Researcher: This site on the DUF4286 domain-containing protein from Porphyromonas macacae mixes hydrophobic and polar side chains on its strands, with several charges in the neighbouring loops. How can a nanobody cover the greasy parts while satisfying the polar ones?

The target sequence is: MILYNTSFFIEKSLEQEFIDFYEKHLLSLIQAESLFEKFAMFRITTQHDPEMAGYALHLYVRNREILGEYIERIQPEFAEVLSKRFGERVLSFSTEMEQI

The starting nanobody is: QVQLQESGGGLVQPGGSLRLSCAASGSSFRDYWFGWYRQPPGKQREWVATISRSGSTKYADSVKGRFAISRDNAKNTVYLQMNDLKPEDTAVYYCNAGGAYDLSWGQGTQVTVSS

Predicted structure:
Amino acid sequence: MILYNTSFFIEKSLEQEFIDFYEKHLLSLIQAESLFEKFAMFRITTQHDPEMAGYALHLYVRNREILGEYIERIQPEFAEVLSKRFGERVLSFSTEMEQI
Amino acid sequence: QVQLQESGGGLVQPGGSLRLSCAASGSSFRDYWFGWYRQPPGKQREWVATISRSGSTKYADSVKGRFAISRDNAKNTVYLQMNDLKPEDTAVYYCNAGGAYDLSWGQGTQVTVSS
Repeated sequence: MILYNTSFFIEKSLEQEFIDFYEKHLLSLIQAESLFEKFAMFRITTQHDPEMAGYALHLYVRNREILGEYIERIQPEFAEVLSKRFGERVLSFSTEMEQI
Repeated sequence: QVQLQESGGGLVQPGGSLRLSCAASGSSFRDYWFGWYRQPPGKQREWVATISRSGSTKYADSVKGRFAISRDNAKNTVYLQMNDLKPEDTAVYYCNAGGAYDLSWGQGTQVTVSS
């Protein structure tokens, strides 16, 4: 099992706008694909920057071939849609982790 | 947590060069990717460059070919080499560090490009 995490750091003034955008637009991109064993969005409660909120999208995939399809085909669309709405006011970073 | 401190800003003439440094303290420098951002007077902060944990780099179109980001894992320091500086490069420059679940910013260093 592979966990692919994408963390989003958003200016607090845009936090609700980001949550609404995720629920209305990005969630459907994730749900339209049968790639994930499970997924969830989390608020990062230990984020220390007083002006930024943090969110972590956890995507669980069975193997690296499935992860490769997400990274090559779906993640660029996700990133483009996010960038068009929020520009540089949302920062995102991805981390791959393997279950032991 | 990582703590960040920028240095190397100043006043420079158009066409000049500056090298910014971002010293990182705390643990796990190798586990972070780093970025440089800038805030021009009266404008929103904008992305400049990013360097991954493995050293892969990306740049904003406005700085490609003029700026170079690098990292020195032995010195826990990130650099921004800025060449052929223009008045529109005038800004407060910030470095940041992103881990899996945290984001840290430096305090900023002023760069002023003026004749």

Modeller: The structures and outcomes here are a model's predictions, plausible but not verified by measurement. Numbering runs sequentially along each chain, without an antibody scheme. Each design is compared with the parent sequence, meaning the best so far.

Researcher: What happens with G to I at position 98 and L to F at position 103, both in CDR3?

Modeller: The modelled interface improves. G98 has no lasting contact, whereas I98 lies against the target's F9, L91 and F93. F103 keeps leucine's contacts with target F9, M52 and Q47, trading F93 for L91. Binder R45 also gains a salt bridge to target E51. Fuller coverage of the hydrophobic patch probably helps, though neither replacement is isolated. Both enter the parent sequence.

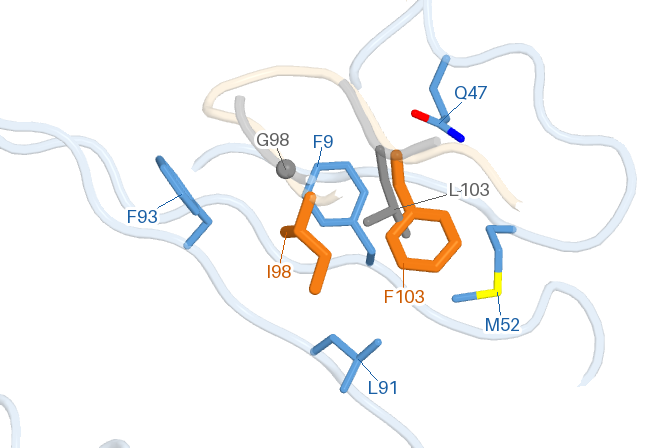
G to I at position 98 and L to F at position 103, with old side chains gray, new ones orange, and target F9, L91 and F93 blue. Each close-up shows one of several predicted models, with close polar atoms joined by dashes; the discussion ignores those that don't recur across predictions.

Researcher: And Y to F at position 101 with D to Q at position 102, also in CDR3?

Modeller: Predicted affinity is much lower. In the parent sequence, Y101 rests against target N5, I44 and A56 and hydrogen-bonds to H58, while D102 only grazes the target. The variant has no reliable placement. The missing tyrosine hydroxyl is a plausible cause, but Q102 may contribute.

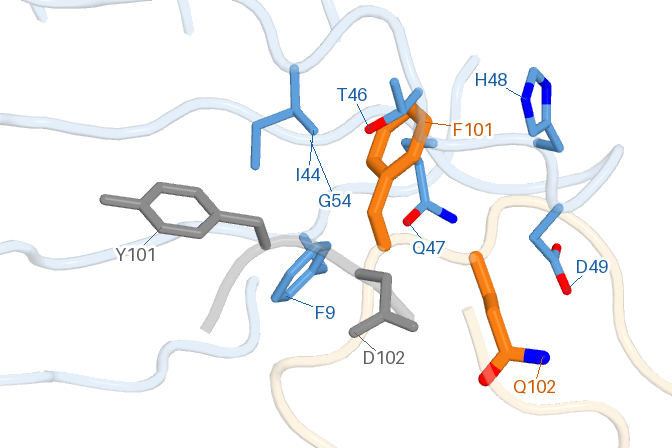
Y to F at position 101 and D to Q at position 102, overlaid on the parent pose near target F9, I44 and Q47.

Researcher: What about Y to L at position 101 alone?

Modeller: It is predicted to be strongly deleterious, and the model cannot settle on a complex. Leucine has neither the ring nor a group to bond with target H58, so hydrophobicity alone appears insufficient.

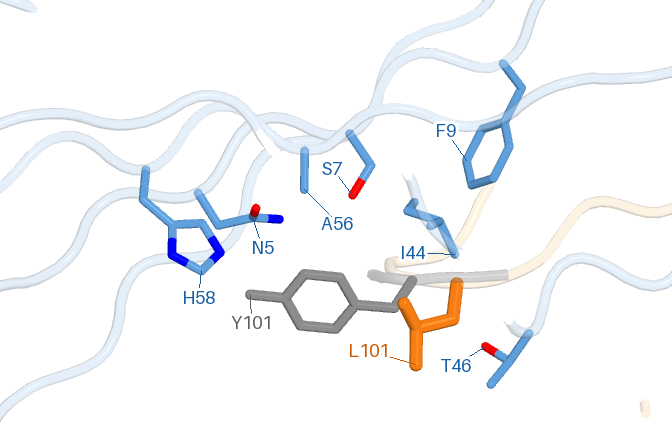
Y to L at position 101, near target N5, I44, A56 and H58.

Researcher: Suppose we pair D to I at position 31, in CDR1, with F to L at position 103?

Modeller: The modelled interface deteriorates sharply. D31 only brushes target F93, while F103 covers F9, M52 and L91; the variant's placement is uncertain. The starting nanobody accommodates L103, so I31 is a suspect, but the contacts do not explain so large a loss.

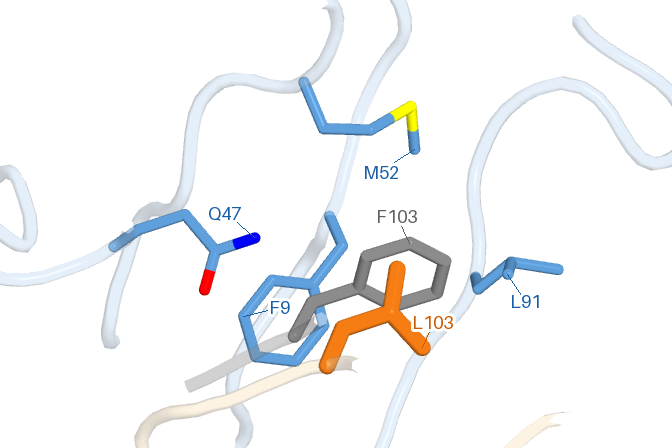
F to L at position 103, near target F9, Q47, M52 and L91.

Researcher: How about Y to D at position 101, D to Y at position 102, F to Y at position 103 and S to G at position 104?

Modeller: Predicted affinity is far lower, with no dependable pose. Binder D102 and S104 have little contact to lose. Putting a charge where Y101 meets target I44 and A56 is probably costly, although the other replacements cloud the cause.

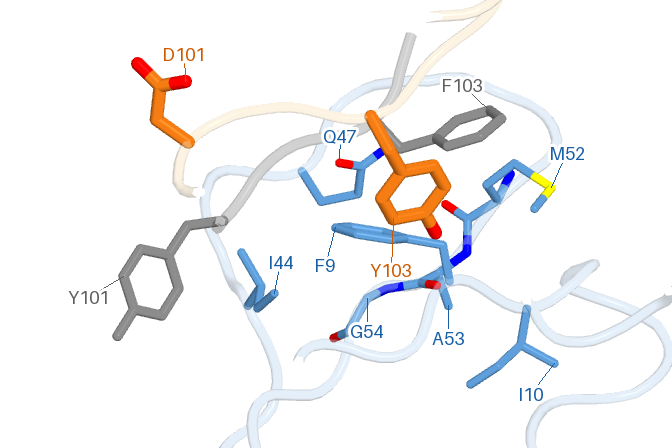
Y to D at position 101 and F to Y at position 103, overlaid on the parent pose near target F9, I44 and M52.

Researcher: What do D to S at position 102 and S to R at position 104 do?

Modeller: They are predicted to be beneficial. S102 skims target F9 and Q47 as aspartate does, while R104 turns serine's glancing contact with target D49 into a closer one. Removing a negative charge and adding a positive one plausibly suits this acidic loop. Both are carried forward.

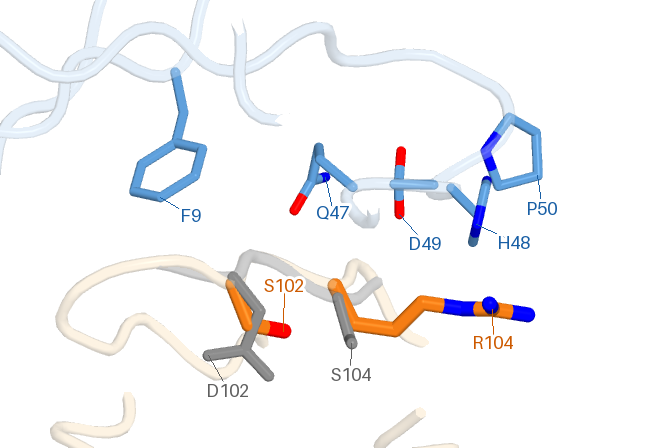
D to S at position 102 and S to R at position 104, near target F9, Q47 and D49.

Researcher: Consider I to L at position 98, Y to R at position 101, F to Y at position 103 and R to V at position 104.

Modeller: The modelled interface deteriorates greatly, leaving no credible pose. These positions normally meet the target's hydrophobic patch, H58 and D49. Losing Y101 could be enough, but the individual costs are inseparable.

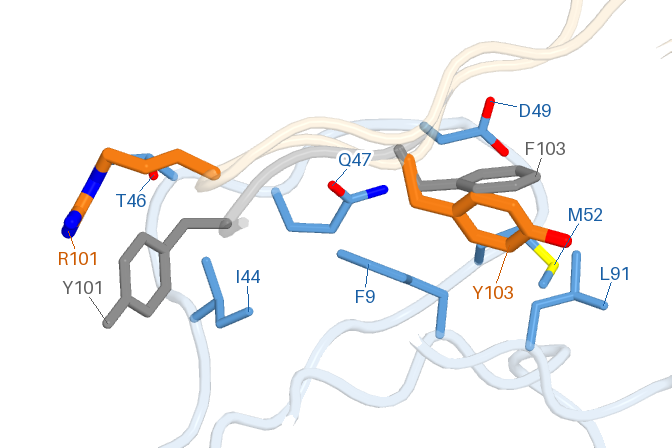
Y to R at position 101 and F to Y at position 103, overlaid on the parent pose near target F9, I44 and L91.

Researcher: And G to R at position 99, Y to F at position 101, S to I at position 102 and R to K at position 104?

Modeller: This design is predicted to be highly deleterious, and its placement is unresolved. Binder G99 sits just off target F9 and F93, where arginine might crowd the CDR3 loop. F101 again cannot make tyrosine's bond to target H58.

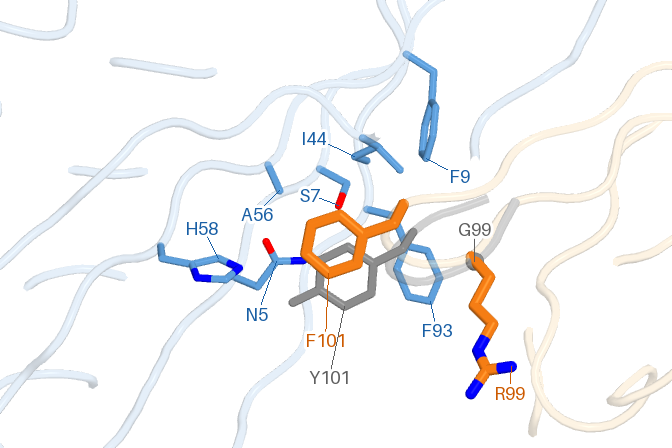
G to R at position 99 and Y to F at position 101, overlaid on the parent pose near target F9, H58 and F93.

Researcher: What follows from A to E at position 100, in CDR3, with Y to M at position 101?

Modeller: Predicted affinity is much lower, and no convincing complex emerges. A100's backbone normally hydrogen-bonds to target S7. Glutamate may be awkward so close to the strands, and flexible methionine lacks tyrosine's ring and hydroxyl.

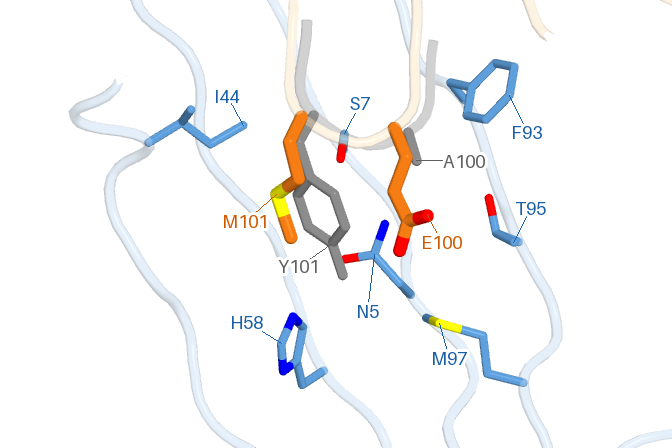
A to E at position 100 and Y to M at position 101, near target S7, H58 and T95.

Researcher: What about R to D at position 53, in CDR2?

Modeller: The modelled interface improves. Neither residue holds a steady target contact, yet binder R104 gains a salt bridge to target D49, and binder W105 a hydrogen bond to target E51. The effect seems indirect, and the contacts do not reveal its route. D53 joins the parent sequence.

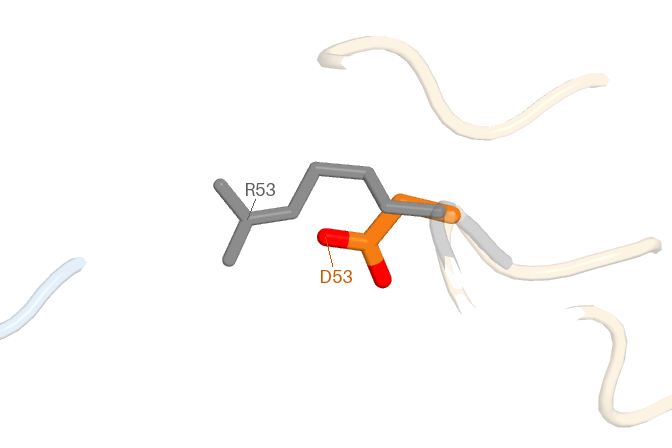
R to D at position 53, with no target residue close enough to show.

Researcher: Within CDR3, take N to I at position 96, I to V at position 98, F to L at position 103 and R to K at position 104.

Modeller: Predicted affinity is lower. Position 96 stays marginal, but V98 loses target L91 and F93, L103 loses L91, and K104 lets go of D49. Thinner hydrophobic coverage and the missing salt bridge probably both count.

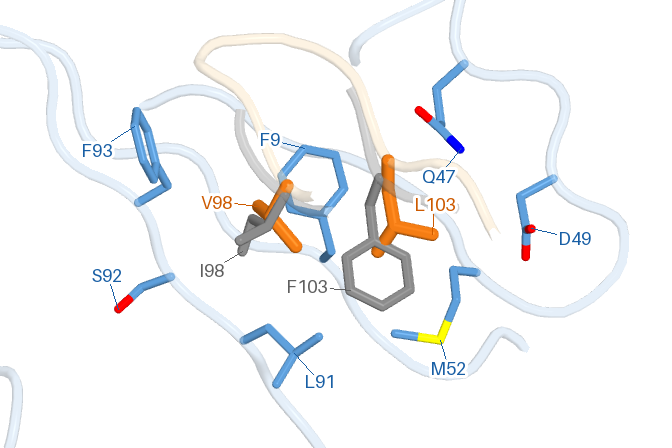
I to V at position 98 and F to L at position 103, near target F9, L91 and F93.

Researcher: How do A to S at position 100, Y to F at position 101, S to R at position 102 and R to N at position 104 fare?

Modeller: The modelled interface deteriorates severely, with no trustworthy arrangement. The design removes both the hydroxyl that reaches target H58 and the charge that pairs with target D49, and either may matter.

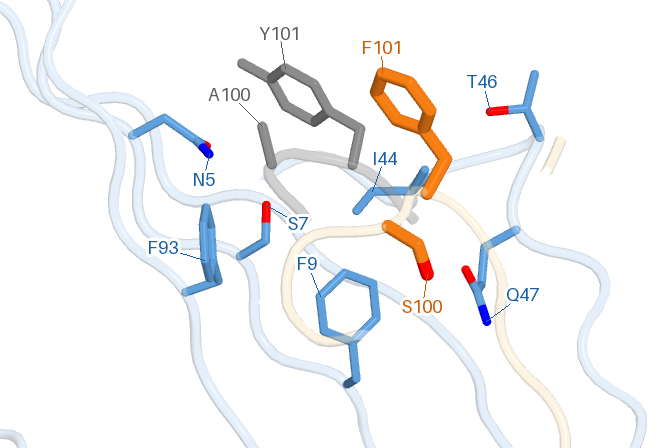
A to S at position 100 and Y to F at position 101, overlaid on the parent pose near target N5, S7 and I44.

Researcher: And I to L at position 98, A to V at position 100, S to T at position 102 and R to K at position 104?

Modeller: The combination is predicted to be deleterious. L98 loses target L91, V100 keeps the backbone bond to target S7 but drops the one to N5, and T102 remains peripheral. K104 touches target D49 without a salt bridge. Even these conservative replacements seem to loosen the fit.

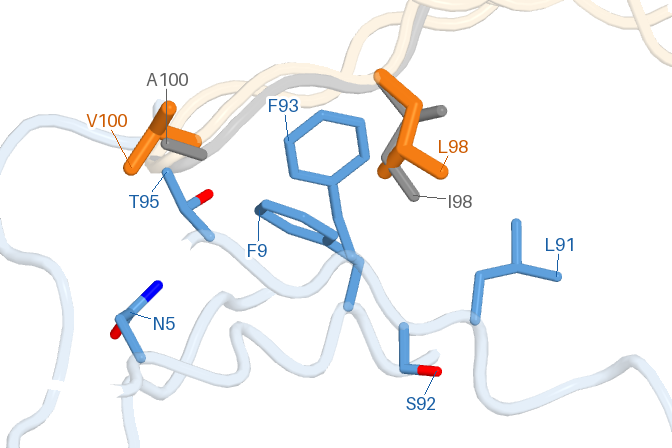
I to L at position 98 and A to V at position 100, near target N5, L91 and T95.

Researcher: What about I to R at position 98 with F to L at position 103?

Modeller: Predicted affinity is lower. R98 retains target L91 but loses F9 and F93, and L103 loses M52. Binder R104's salt bridge also disappears. A charged side chain is probably a poor cover for this greasy patch.

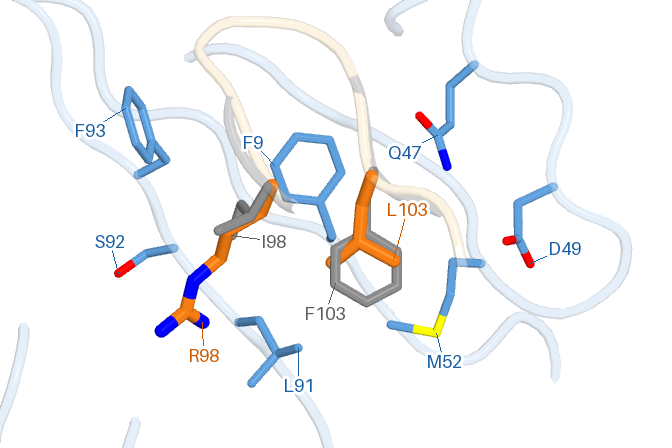
I to R at position 98 and F to L at position 103, near target F9, M52 and F93.

Researcher: And A to W at position 100 alone?

Modeller: The modelled interface deteriorates greatly. Tryptophan keeps alanine's contacts with target N5, S7 and T95 and adds F93, so the contacts do not explain the loss. Its bulk may strain the loop.

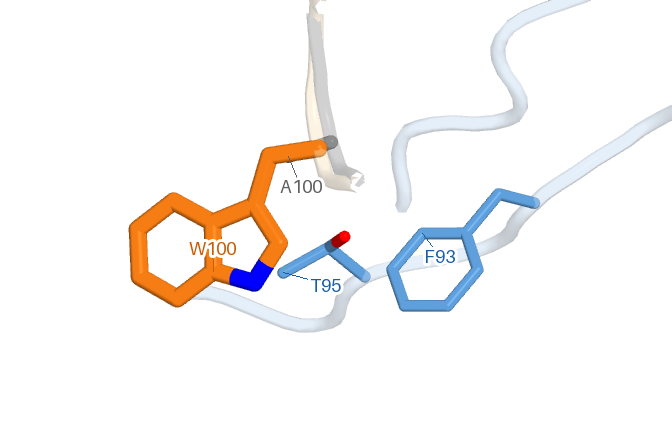
A to W at position 100, near target F93 and T95.

Researcher: What comes of R to S at position 30, S to G at position 54, A to T at position 100 and F to H at position 103?

Modeller: This set is predicted to be beneficial. Positions 30 in CDR1 and 54 in CDR2 make no lasting target contact before or after. T100 loses the backbone bond to target N5 but hydrogen-bonds to T95. H103 gives up target M52, keeps F9, L91 and Q47, and hydrogen-bonds to D49, while binder R104 loses its salt bridge. The new polar pairings may outweigh the losses, though no replacement is isolated. All four are kept.

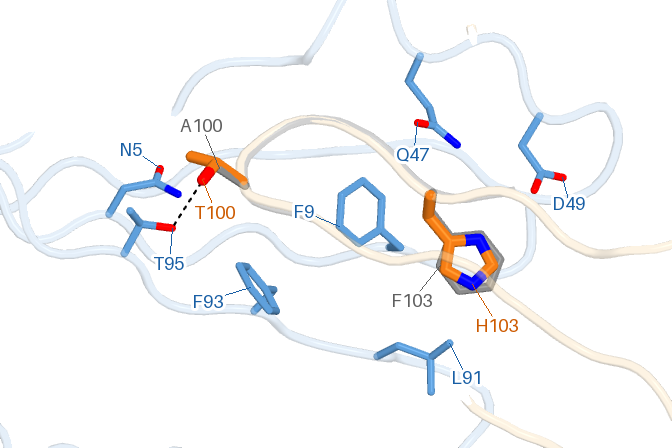
A to T at position 100 and F to H at position 103, near target F9, D49, L91 and T95.

Researcher: Consider G to E at position 99 with Y to I at position 101.

Modeller: Predicted affinity is far lower, and the pose is undetermined. Glutamate brings charge near target F9 and F93, while isoleucine cannot reproduce tyrosine's bond to H58. Either could contribute.

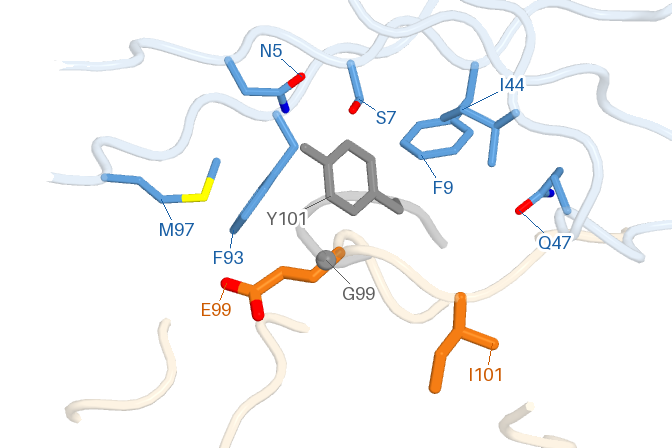
G to E at position 99 and Y to I at position 101, overlaid on the parent pose near target F9, I44 and F93.

Researcher: And G to D at position 99 with Y to V at position 101?

Modeller: These are predicted to be strongly deleterious, again without a reliable complex. Valine probably falls short of the space tyrosine fills beside target I44 and A56, which obscures any effect of aspartate.

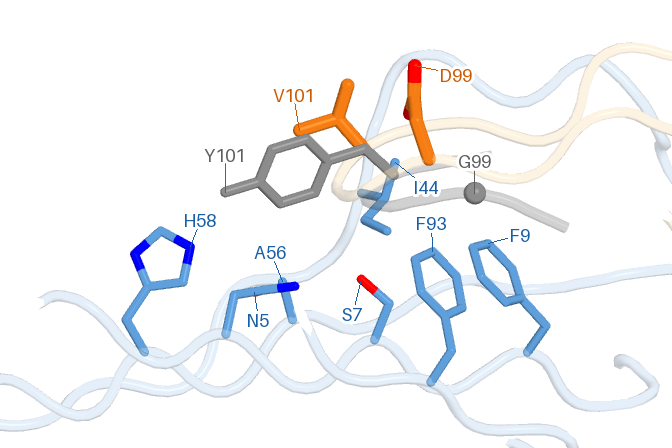
G to D at position 99 and Y to V at position 101, near target F9, I44, A56 and H58.

Researcher: What about Y to G at position 101?

Modeller: The modelled interface deteriorates drastically, with no settled placement. Glycine leaves no side chain to meet target N5, I44, A56 or H58, supporting the inference that tyrosine anchors the loop.

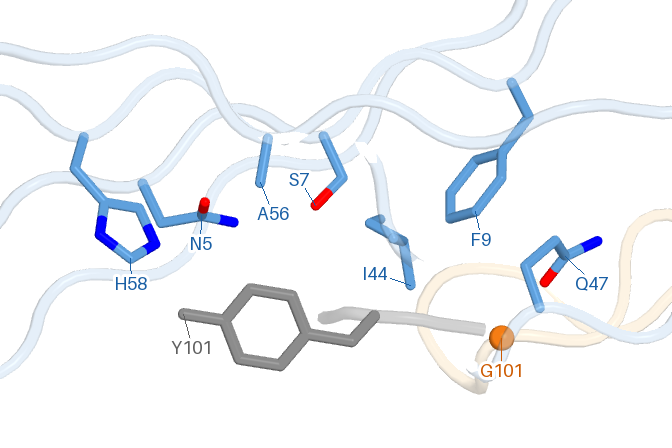
Y to G at position 101, overlaid on the parent pose near target N5, I44, A56 and H58.

Researcher: Which design is best overall?

Modeller: The one carrying S30, D53, G54, I98, T100, S102, H103 and R104. Its predicted affinity is much higher than the starting nanobody's, and its interface is well defined in the model.

Its sequence is: QVQLQESGGGLVQPGGSLRLSCAASGSSFSDYWFGWYRQPPGKQREWVATISDGGSTKYADSVKGRFAISRDNAKNTVYLQMNDLKPEDTAVYYCNAIGTYSHRWGQGTQVTVSS

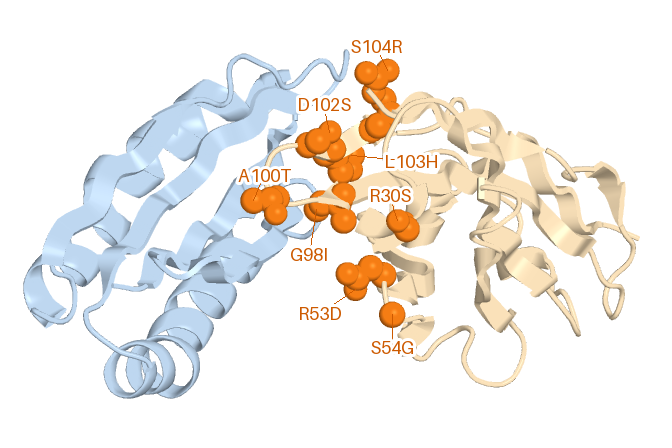
The final complex, with the target pale blue, the binder pale orange, and side chains that differ from the start as orange spheres.

Researcher: So what does this target want from a binder?

Modeller: The predictions favor a CDR3 built around Y101, with its ring against target N5, I44 and A56 and a hydrogen bond to H58. Every design replacing it fares far worse, although only leucine and glycine are isolated.

For the target's F9, L91 and F93 patch, they favor isoleucine at binder position 98 and a ring at 103, where histidine can also bond to target D49. Position 100 suits a small residue such as alanine or threonine, with its backbone bonded to target S7. Binder W33, Y37 and W105 extend the hydrophobic cover, R45 pairs with target E51, and R104 ends up bonded to the backbone of target H48.

They argue against replacing Y101 or putting tryptophan at 100 and, more tentatively, against shrinking or charging position 98 or exchanging R104 for lysine.